# Reshaping a nanobody against ribosomal protein L21

The surface this nanobody covers is made mostly of β-strands and their connecting loops, with hydrophobic side chains at its center and charged ones around the rim. It belongs to 50S ribosomal protein L21 from Candidatus Daviesbacteria.

Target sequence: MDWVIFELGGRQYQIRPGEELEVDRLPDSTKKLSLDKILMLSEKGKIELGKPYIKKNLSVEVVKNVRHKKIRVATYKAKSNERKVMGQRREVTIVKLLP

Starting nanobody: EVQLVESGGGLVQPGGSLRLSCAASGRTSSIELMAWFRQAPGQEREFVAGILEIYGRTLYADSVRGRFTNSRDNSKNTLYLQMNSLRAEDTAVYYCAAVLDIGGVNYRSPSDFDYWGQGTLVTVSS

Structure prediction before any mutation:
Amino acid sequence: MDWVIFELGGRQYQIRPGEELEVDRLPDSTKKLSLDKILMLSEKGKIELGKPYIKKNLSVEVVKNVRHKKIRVATYKAKSNERKVMGQRREVTIVKLLP
Amino acid sequence: EVQLVESGGGLVQPGGSLRLSCAASGRTSSIELMAWFRQAPGQEREFVAGILEIYGRTLYADSVRGRFTNSRDNSKNTLYLQMNSLRAEDTAVYYCAAVLDIGGVNYRSPSDFDYWGQGTLVTVSS
């Protein structure tokens, strides 16, 4: 297995064996996830393209959940007496491809 | 018809950088995979890096991952290969190649690619 392209939560991801990949946050109860929307994969360079999905038994394991540092987002406002600082934390789940 | 023209090859010291360009013309909207191959003297052509037009993903040979970056100009049919941390073993003629239909293609197999450029020489030497 060289790599897999799959869809999860409306986003497309590419994962290689042995790679940690960030995906959008999964529920805390999720420790393993079967990939049911496999779009494309490669084995020894040979491309397999889904129509629209490849039926293959592939799963990822959850390594950990990560909450990134708060990102301060400044809005472009006219210089007014009102200042607004918006804090946003991006939450992700780290996954790895299971054998 | 697709025509591919490489440029940017040259002599560079180990640890240096070089940027290759591949200009595509003709039926470029039909291309599903563009790739770089290289051929050192006495060796077979080997896959270096590629861009899948479907899903917009980049592919790298393990030997260049982390050192080389594929990219392209969104407004032009030009593929770039940024080569950093060059080593003597990167010395080769670099070829641009393209595939119109990726179904069943082996992207590591030169014989599966439909169109080829003329090549550009990269020499990494002290």
């Amino acid at each position: 297995m060289d790599w897999v392209i799959f869809e999860l939560g409306g986003r497309q991801y590419q994962i290689r064996p042995g790679e940690e990949l960030e995906v959008d946050r999964l529920p805390d109860s999720t420790k393993k996830l079967s990939l049911d929307k496999i779009l494309m994969l490669s084995e020894k360079g040979k491309i397999e393209l889904g129509k629209p999905y490849i039926k293959k038994n592939l799963s990822v394991e959850v390594v950990k959940n990560v909450r990134h540092k708060k990102i301060r987002v400044a809005t472009y406002k006219a210089k007014s007496n009102e200042r607004k600082v918006m804090g946003q934390r991006r939450e992700v789940t780290i996954v790895k491809l299971l054998p | 018809e697709v025509q591919l023209v490489e440029s940017g090859g040259g002599l560079v010291q180990p640890g240096g950088s070089l940027r290759l360009s591949c200009a595509a013309s003709g039926r470029t909207s039909s291309i599903e995979l563009m790739a770089w191959f290289r051929q050192a003297p006495g060796q077979e052509r080997e896959f270096v890096a590629g861009i899948l037009e479907i899903y917009g993903r980049t592919l790298y040979a393990d030997s260049v991952r982390g050192r080389f970056t594929n990219s392209r100009d969104n407004s032009k049919n030009t593929l770039y290969l940024q080569m950093n941390s060059l080593r003597a073993e990167d010395t080769a003629v670099y070829y641009c190649a393209a595939v119109l239909d990726i179904g069943g293609v082996n992207y590591r197999s030169p014989s599966d690619f439909d169109y080829w450029g003329q090549g550009t020489l990269v020499t990494v030497s002290s």

Residues are numbered sequentially along each chain, not by an antibody scheme. Every structure and binding outcome here is computed, and none has been checked by experiment.

The nanobody's CDR2 loop rests on target W3, I5, Q12, Q14, L39 and M40, while CDR3 runs along target K44 to I47 and reaches D2 and W3. Each variant changes the nanobody and is compared with the parent sequence, meaning the best design so far.

## 1. Y55→R

Problem: Is the Y55→R variant predicted to bind the target more strongly?

Solution: No, it appears to bind far more weakly. In CDR2, Y55 lies against target I5, Q12, L39 and M40. Arginine keeps only Q12 and L39, and its charge probably suits this largely hydrophobic patch poorly.

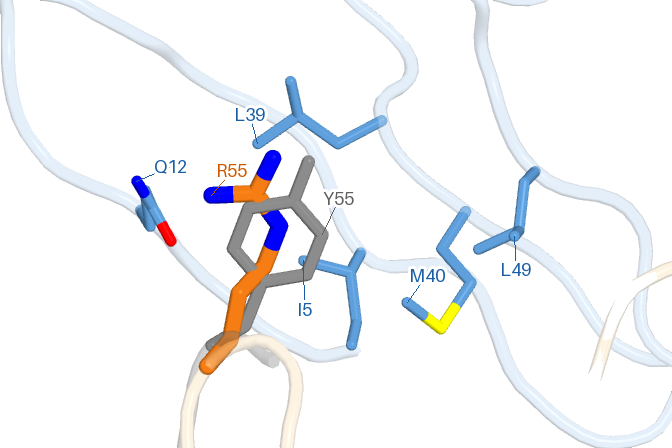
Y55→R beside target I5, Q12, L39 and M40, with the old side chain gray, the new one orange and the target's residues blue. Each close-up shows one of several predicted models, with close polar atoms joined by dashes; the text counts only contacts that most of the models share.

## 2. G104→I and R108→Y

Problem: Does the variant with G104→I and R108→Y bind more tightly than the parent sequence?

Solution: No, predicted binding is weaker. In CDR3, I104 finds no lasting contact. Y108 leans on target K44 and G45 but loses arginine's salt bridge to target D2. That loss is a plausible cause, though either change could be responsible.

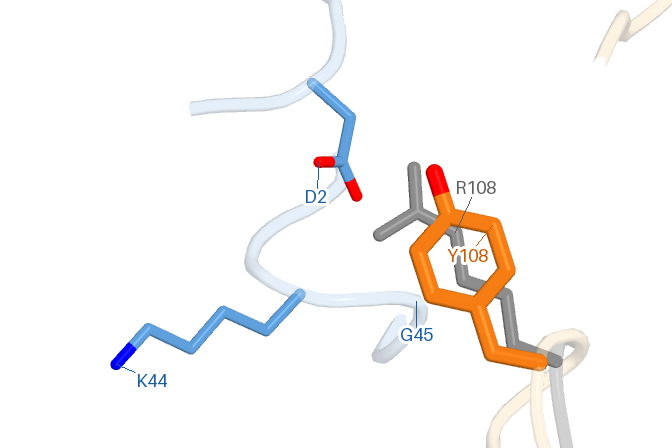
R108→Y with target D2, K44 and G45.

## 3. Y55→F

Problem: Does Y55→F raise predicted binding?

Solution: It doesn't; binding is flat. Phenylalanine keeps target Q12, L39 and M40 and trades I5 for L49. This suggests that the aromatic ring does the work and the hydroxyl is dispensable.

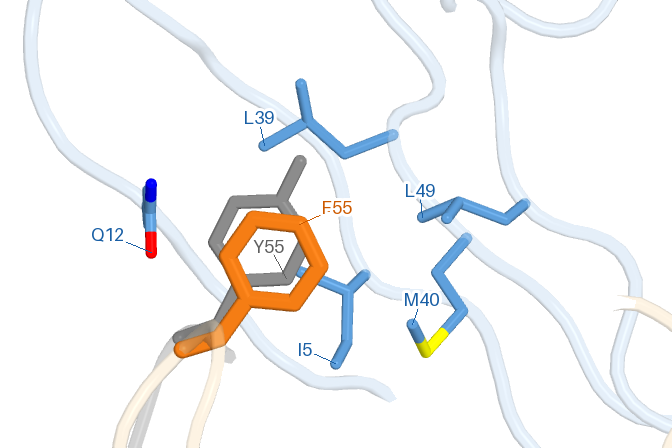
Y55→F among target I5, Q12, L39, M40 and L49.

## 4. Y55→T and L59→I

Problem: Does the variant with Y55→T and L59→I outperform the parent sequence?

Solution: No, it is predicted to underperform. I59 rests on target W3 as leucine does, and the nanobody's T58 gains a backbone hydrogen bond to target Q14. The short T55, however, only grazes target I5, Q12 and M40, making it the likelier culprit.

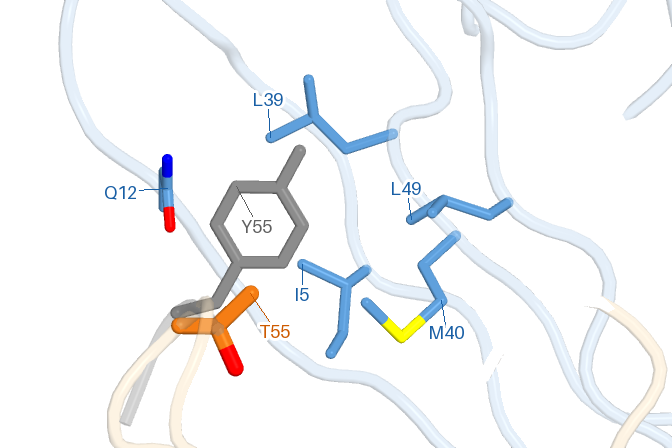
Y55→T beside target I5, Q12, L39 and M40.

## 5. Y55→D and R108→L

Problem: Is the variant with Y55→D and R108→L predicted to bind more strongly?

Solution: No, it appears much weaker, and the complex cannot be modelled reliably. The pair removes both the ring on the hydrophobic patch and the charge that pairs with target D2, so the blame cannot be divided here.

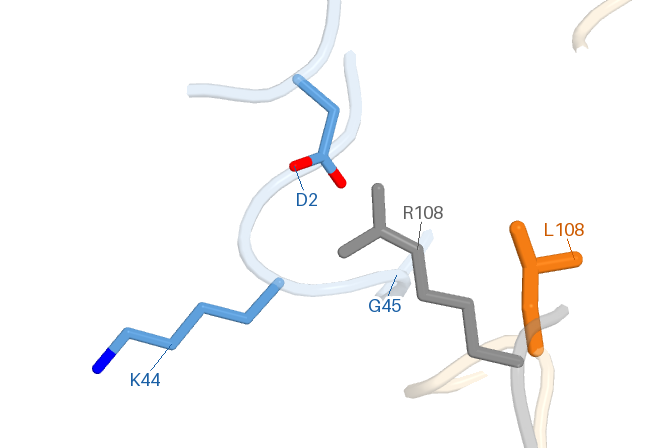
R108→L laid onto the parent's pose, near target D2, K44 and G45.

## 6. R57→I and Y107→E

Problem: Do R57→I and Y107→E together give tighter binding?

Solution: No, the prediction is weaker binding. I57 still touches target I5 and Q14 but loses a hydrogen bond to the Q12 backbone. In CDR3, E107 hydrogen-bonds to target W3 and S42, yet gives up tyrosine's packing on W3 and I47. It also brings a negative charge near target D2, which may add repulsion.

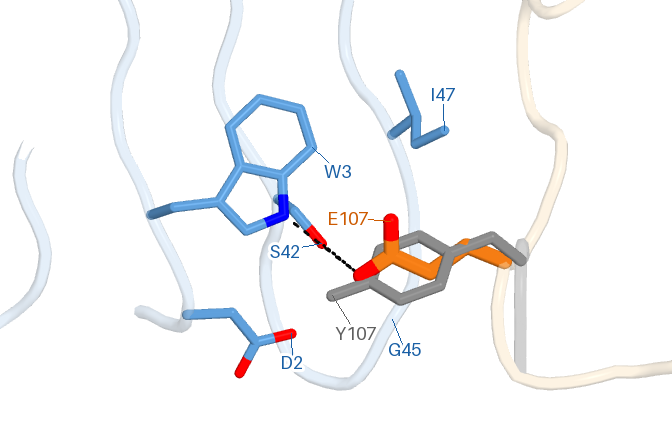
Y107→E with target D2, W3, S42, G45 and I47.

## 7. Y55→D

Problem: Does Y55→D alone raise predicted binding?

Solution: It doesn't; it lowers it sharply, again leaving no trustworthy pose. This change is therefore enough for a large loss even with R108 intact. A short, charged side chain is probably costly to bury against target I5, L39 and M40.

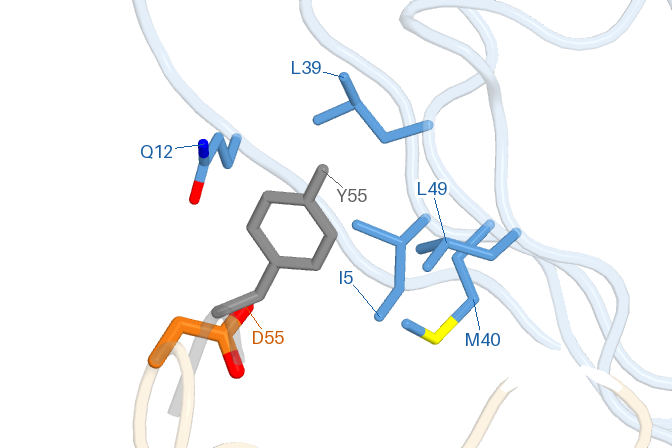
Y55→D laid onto the parent's pose, by target I5, L39 and M40.

## 8. G104→A and N106→F

Problem: Does the variant with G104→A and N106→F outperform the parent sequence?

Solution: No, it underperforms badly in the prediction, and the nanobody shifts. N106 normally hydrogen-bonds to the target's K44 backbone and lies along G45 and K46. F106 instead sits on target I47 and L49, while A104 pairs with the L49 backbone. CDR2 loses its contacts from L52 to target W3 and from Y55 to target I5 and Q12, which its new ones near L49 apparently cannot replace.

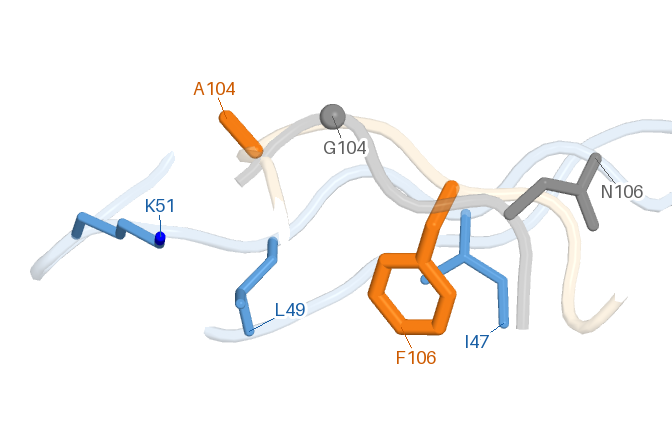
N106→F and G104→A near target I47, L49 and K51, with the old binder laid onto the new pose.

## 9. N106→W

Problem: Is the N106→W variant predicted to bind more strongly?

Solution: No, it appears far weaker, with no dependable pose. Both aromatics tried here accompany large losses, suggesting that the tight target loop at K44 and G45 suits a small hydrogen-bonding partner.

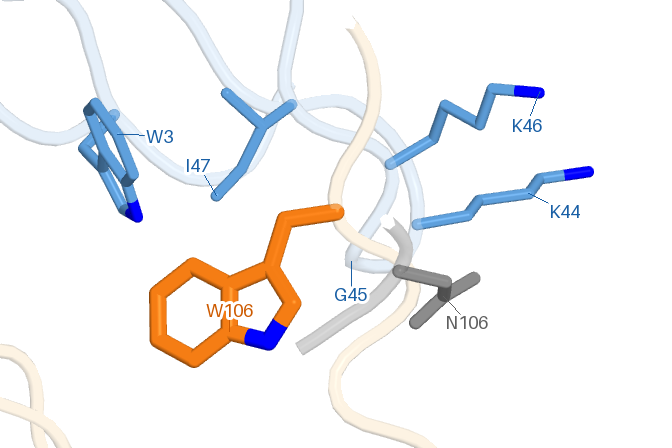
N106→W laid onto the parent's pose, beside target K44, G45 and K46.

## 10. Y55→N

Problem: Does the Y55→N variant bind more tightly than the parent sequence?

Solution: No, modelled binding is weaker. Asparagine only brushes target I5 and M40. The loss is milder than with aspartate, which suggests that missing bulk costs something and charge costs more.

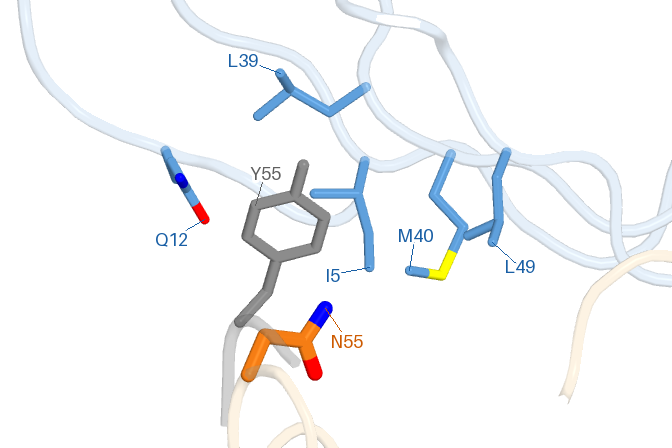
Y55→N with target I5, Q12, L39 and M40.

## 11. Y55→M and Y107→V

Problem: Do Y55→M and Y107→V raise predicted binding?

Solution: They don't; they lower it greatly. M55 keeps target I5, L39 and M40 but loses Q12. V107 keeps target G45 and I47 but neither packs against W3 nor hydrogen-bonds to it. Hydrophobicity alone seems unable to replace both rings, though their separate roles are unresolved.

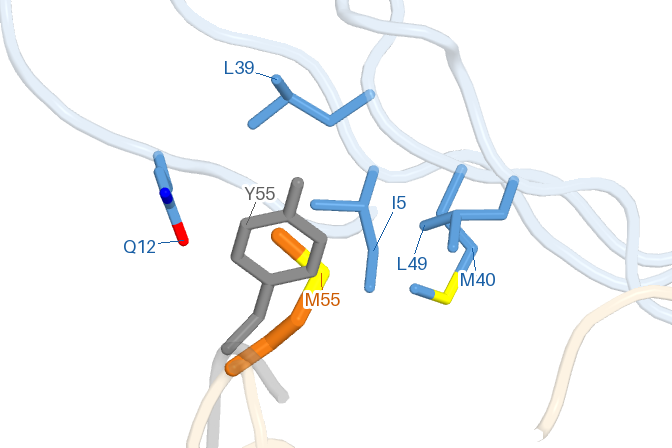
Y55→M among target I5, Q12, L39 and M40.

## 12. G104→D

Problem: Does the G104→D variant outperform the parent sequence?

Solution: No, they are predicted to perform alike. Glycine only skims target K46 and I47, whereas aspartate forms a salt bridge with K46. The pair may gain little more than it costs to pull both charges away from water.

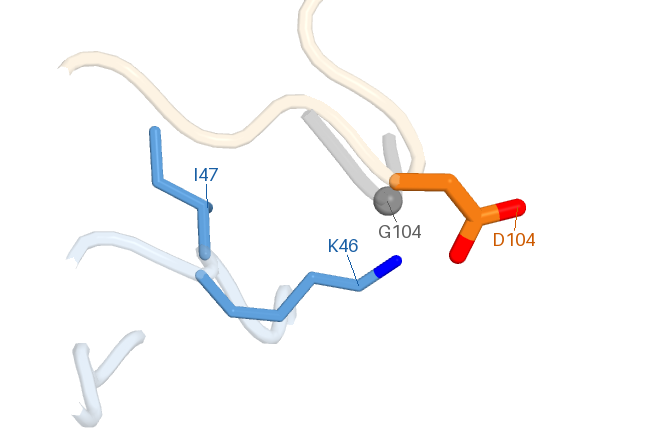
G104→D beside target K46 and I47.

## 13. G103→D

Problem: Is the G103→D variant predicted to bind more strongly?

Solution: Yes, it appears to, and it becomes the parent sequence. G103 in CDR3 has no stable contact. Aspartate packs against target L49, hydrogen-bonds to its backbone and forms a salt bridge with target K51. The nanobody's I54 also reaches L49. Anchoring an idle stretch of loop in several ways plausibly explains the gain.

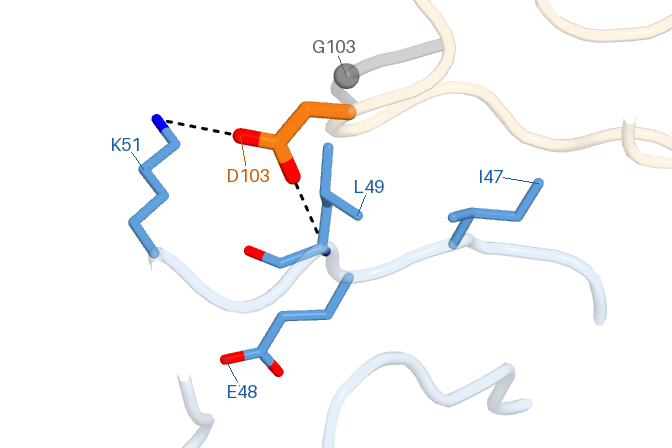
G103→D with target I47, E48, L49 and K51.

## 14. L52→I and R57→A

Problem: With D103 in place, do L52→I and R57→A give tighter binding?

Solution: Yes, predicted binding is tighter, and both changes join the parent sequence. I52 keeps leucine's contacts with target W3 and M40. A57 loses the hydrogen bond to the target's Q12 backbone and scarcely reaches I5 and Q14, while neighboring T58 gains a backbone hydrogen bond to Q14. That bond also appears in the weaker variant 4, so the contacts do not fully explain the gain, and neither change can take sole credit.

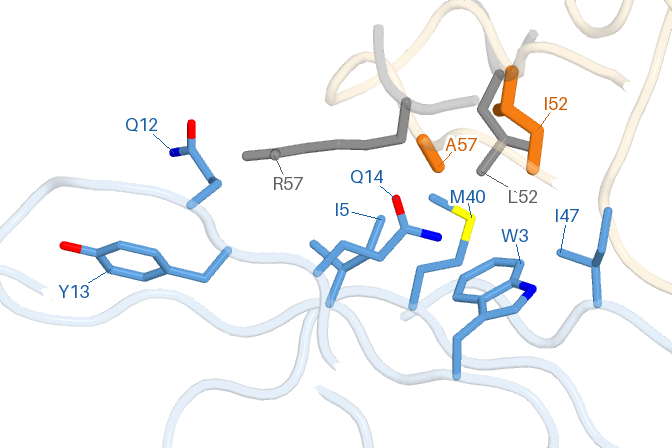
L52→I and R57→A with target W3, I5, Q12, Q14 and M40.

## 15. I52→R and I54→V

Problem: Do I52→R and I54→V raise predicted binding?

Solution: They don't; it falls steeply. V54 sits more closely against target M40 than isoleucine does, but R52 keeps only M40 and loses W3. A charge in this hydrophobic spot is the more probable cause.

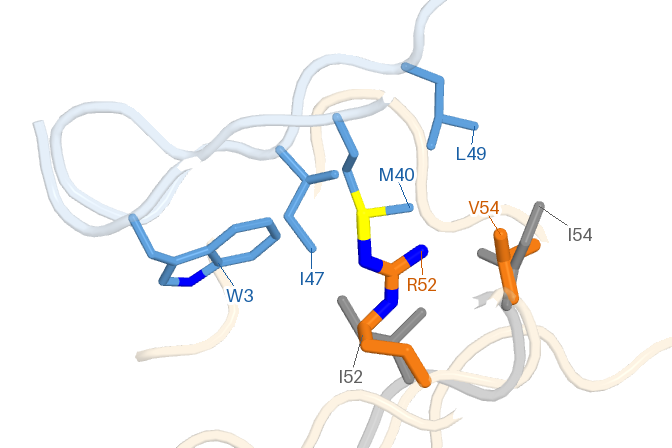
I52→R and I54→V near target W3, M40, I47 and L49.

## 16. T58→K

Problem: Does the T58→K variant outperform the parent sequence?

Solution: No, their predicted performance is similar. Position 58 bonds to target Q14 through its backbone, and lysine preserves that bond, so the side chain seems to matter little.

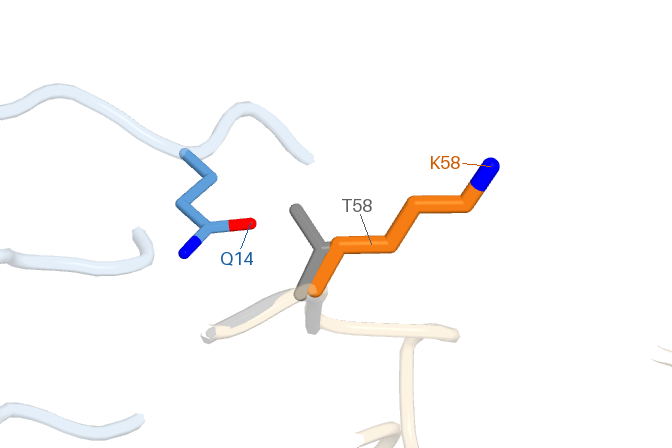
T58→K beside target Q14.

## 17. I102→A and R108→A

Problem: Is the variant with I102→A and R108→A predicted to bind more strongly?

Solution: No, it appears weaker. In CDR3, A102 hardly reaches target I47, which isoleucine packs against. A108 loses both the salt bridge to target D2 and the contact with G45. Either truncation could account for the drop.

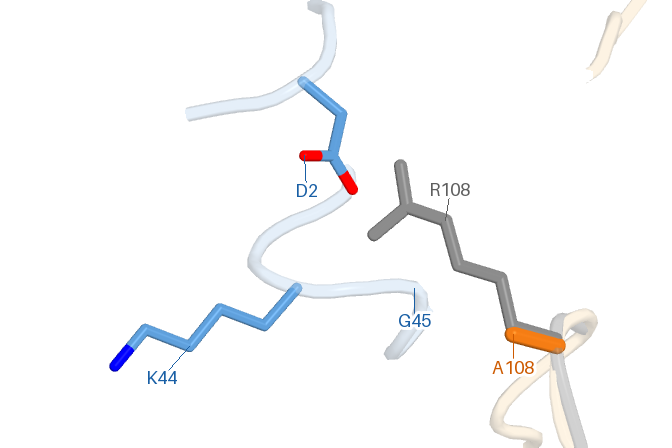
R108→A with target D2, K44 and G45.

## 18. I54→F and Y107→K

Problem: Does the variant with I54→F and Y107→K bind more tightly than the parent sequence?

Solution: No, computed binding is weaker. F54 packs against target M40 and L49, but K107 holds only target G45, giving up W3 and I47. The nanobody's R108 also loses its salt bridge to target D2. These losses probably outweigh the added packing.

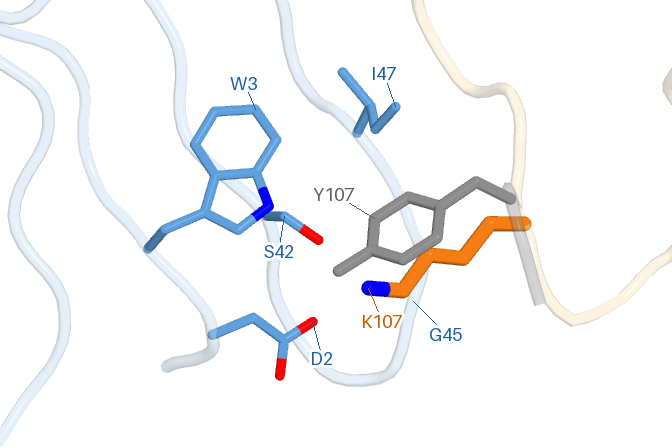
Y107→K near target D2, W3, G45 and I47.

## What this target wants

The best design is variant 14, which carries L52→I, R57→A and G103→D. It is predicted to bind far better than the starting nanobody, with moderate confidence in the modelled interface.

Final sequence: EVQLVESGGGLVQPGGSLRLSCAASGRTSSIELMAWFRQAPGQEREFVAGIIEIYGATLYADSVRGRFTNSRDNSKNTLYLQMNSLRAEDTAVYYCAAVLDIDGVNYRSPSDFDYWGQGTLVTVSS

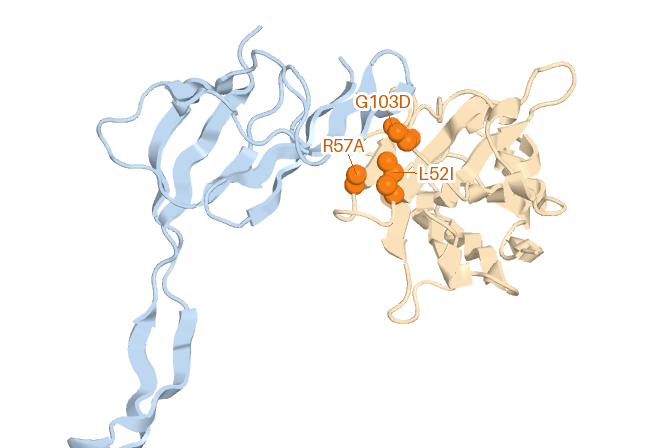
The final complex, with the target pale blue, the nanobody pale orange and the side chains that differ from the start as orange spheres.

In CDR2, the predictions favor an aromatic ring at 55, either tyrosine or phenylalanine, over target L39 and M40. They also favor a branched hydrophobic residue at 52 against target W3 and M40. Alanine serves at 57, at least alongside I52, and position 58 contributes through its backbone.

In CDR3, they favor aspartate at 103 against target L49. Its backbone-directed hydrogen bond and packing persist in the final model, while its salt bridge to target K51 does not. The backbones of nanobody residues 104, 105 and 107 pair with target I47 and G45, and the small, polar N106 holds the target's K44 backbone. Y107 on target W3, R108 opposite target D2 and I102 on target I47 all look worth keeping, although each is changed only in combination.

The predictions argue against charged or small polar residues at 55, arginine at 52, bulky aromatics at 106, and losing the ring at 107. An extra salt bridge alone, as at 104, brings no predicted gain.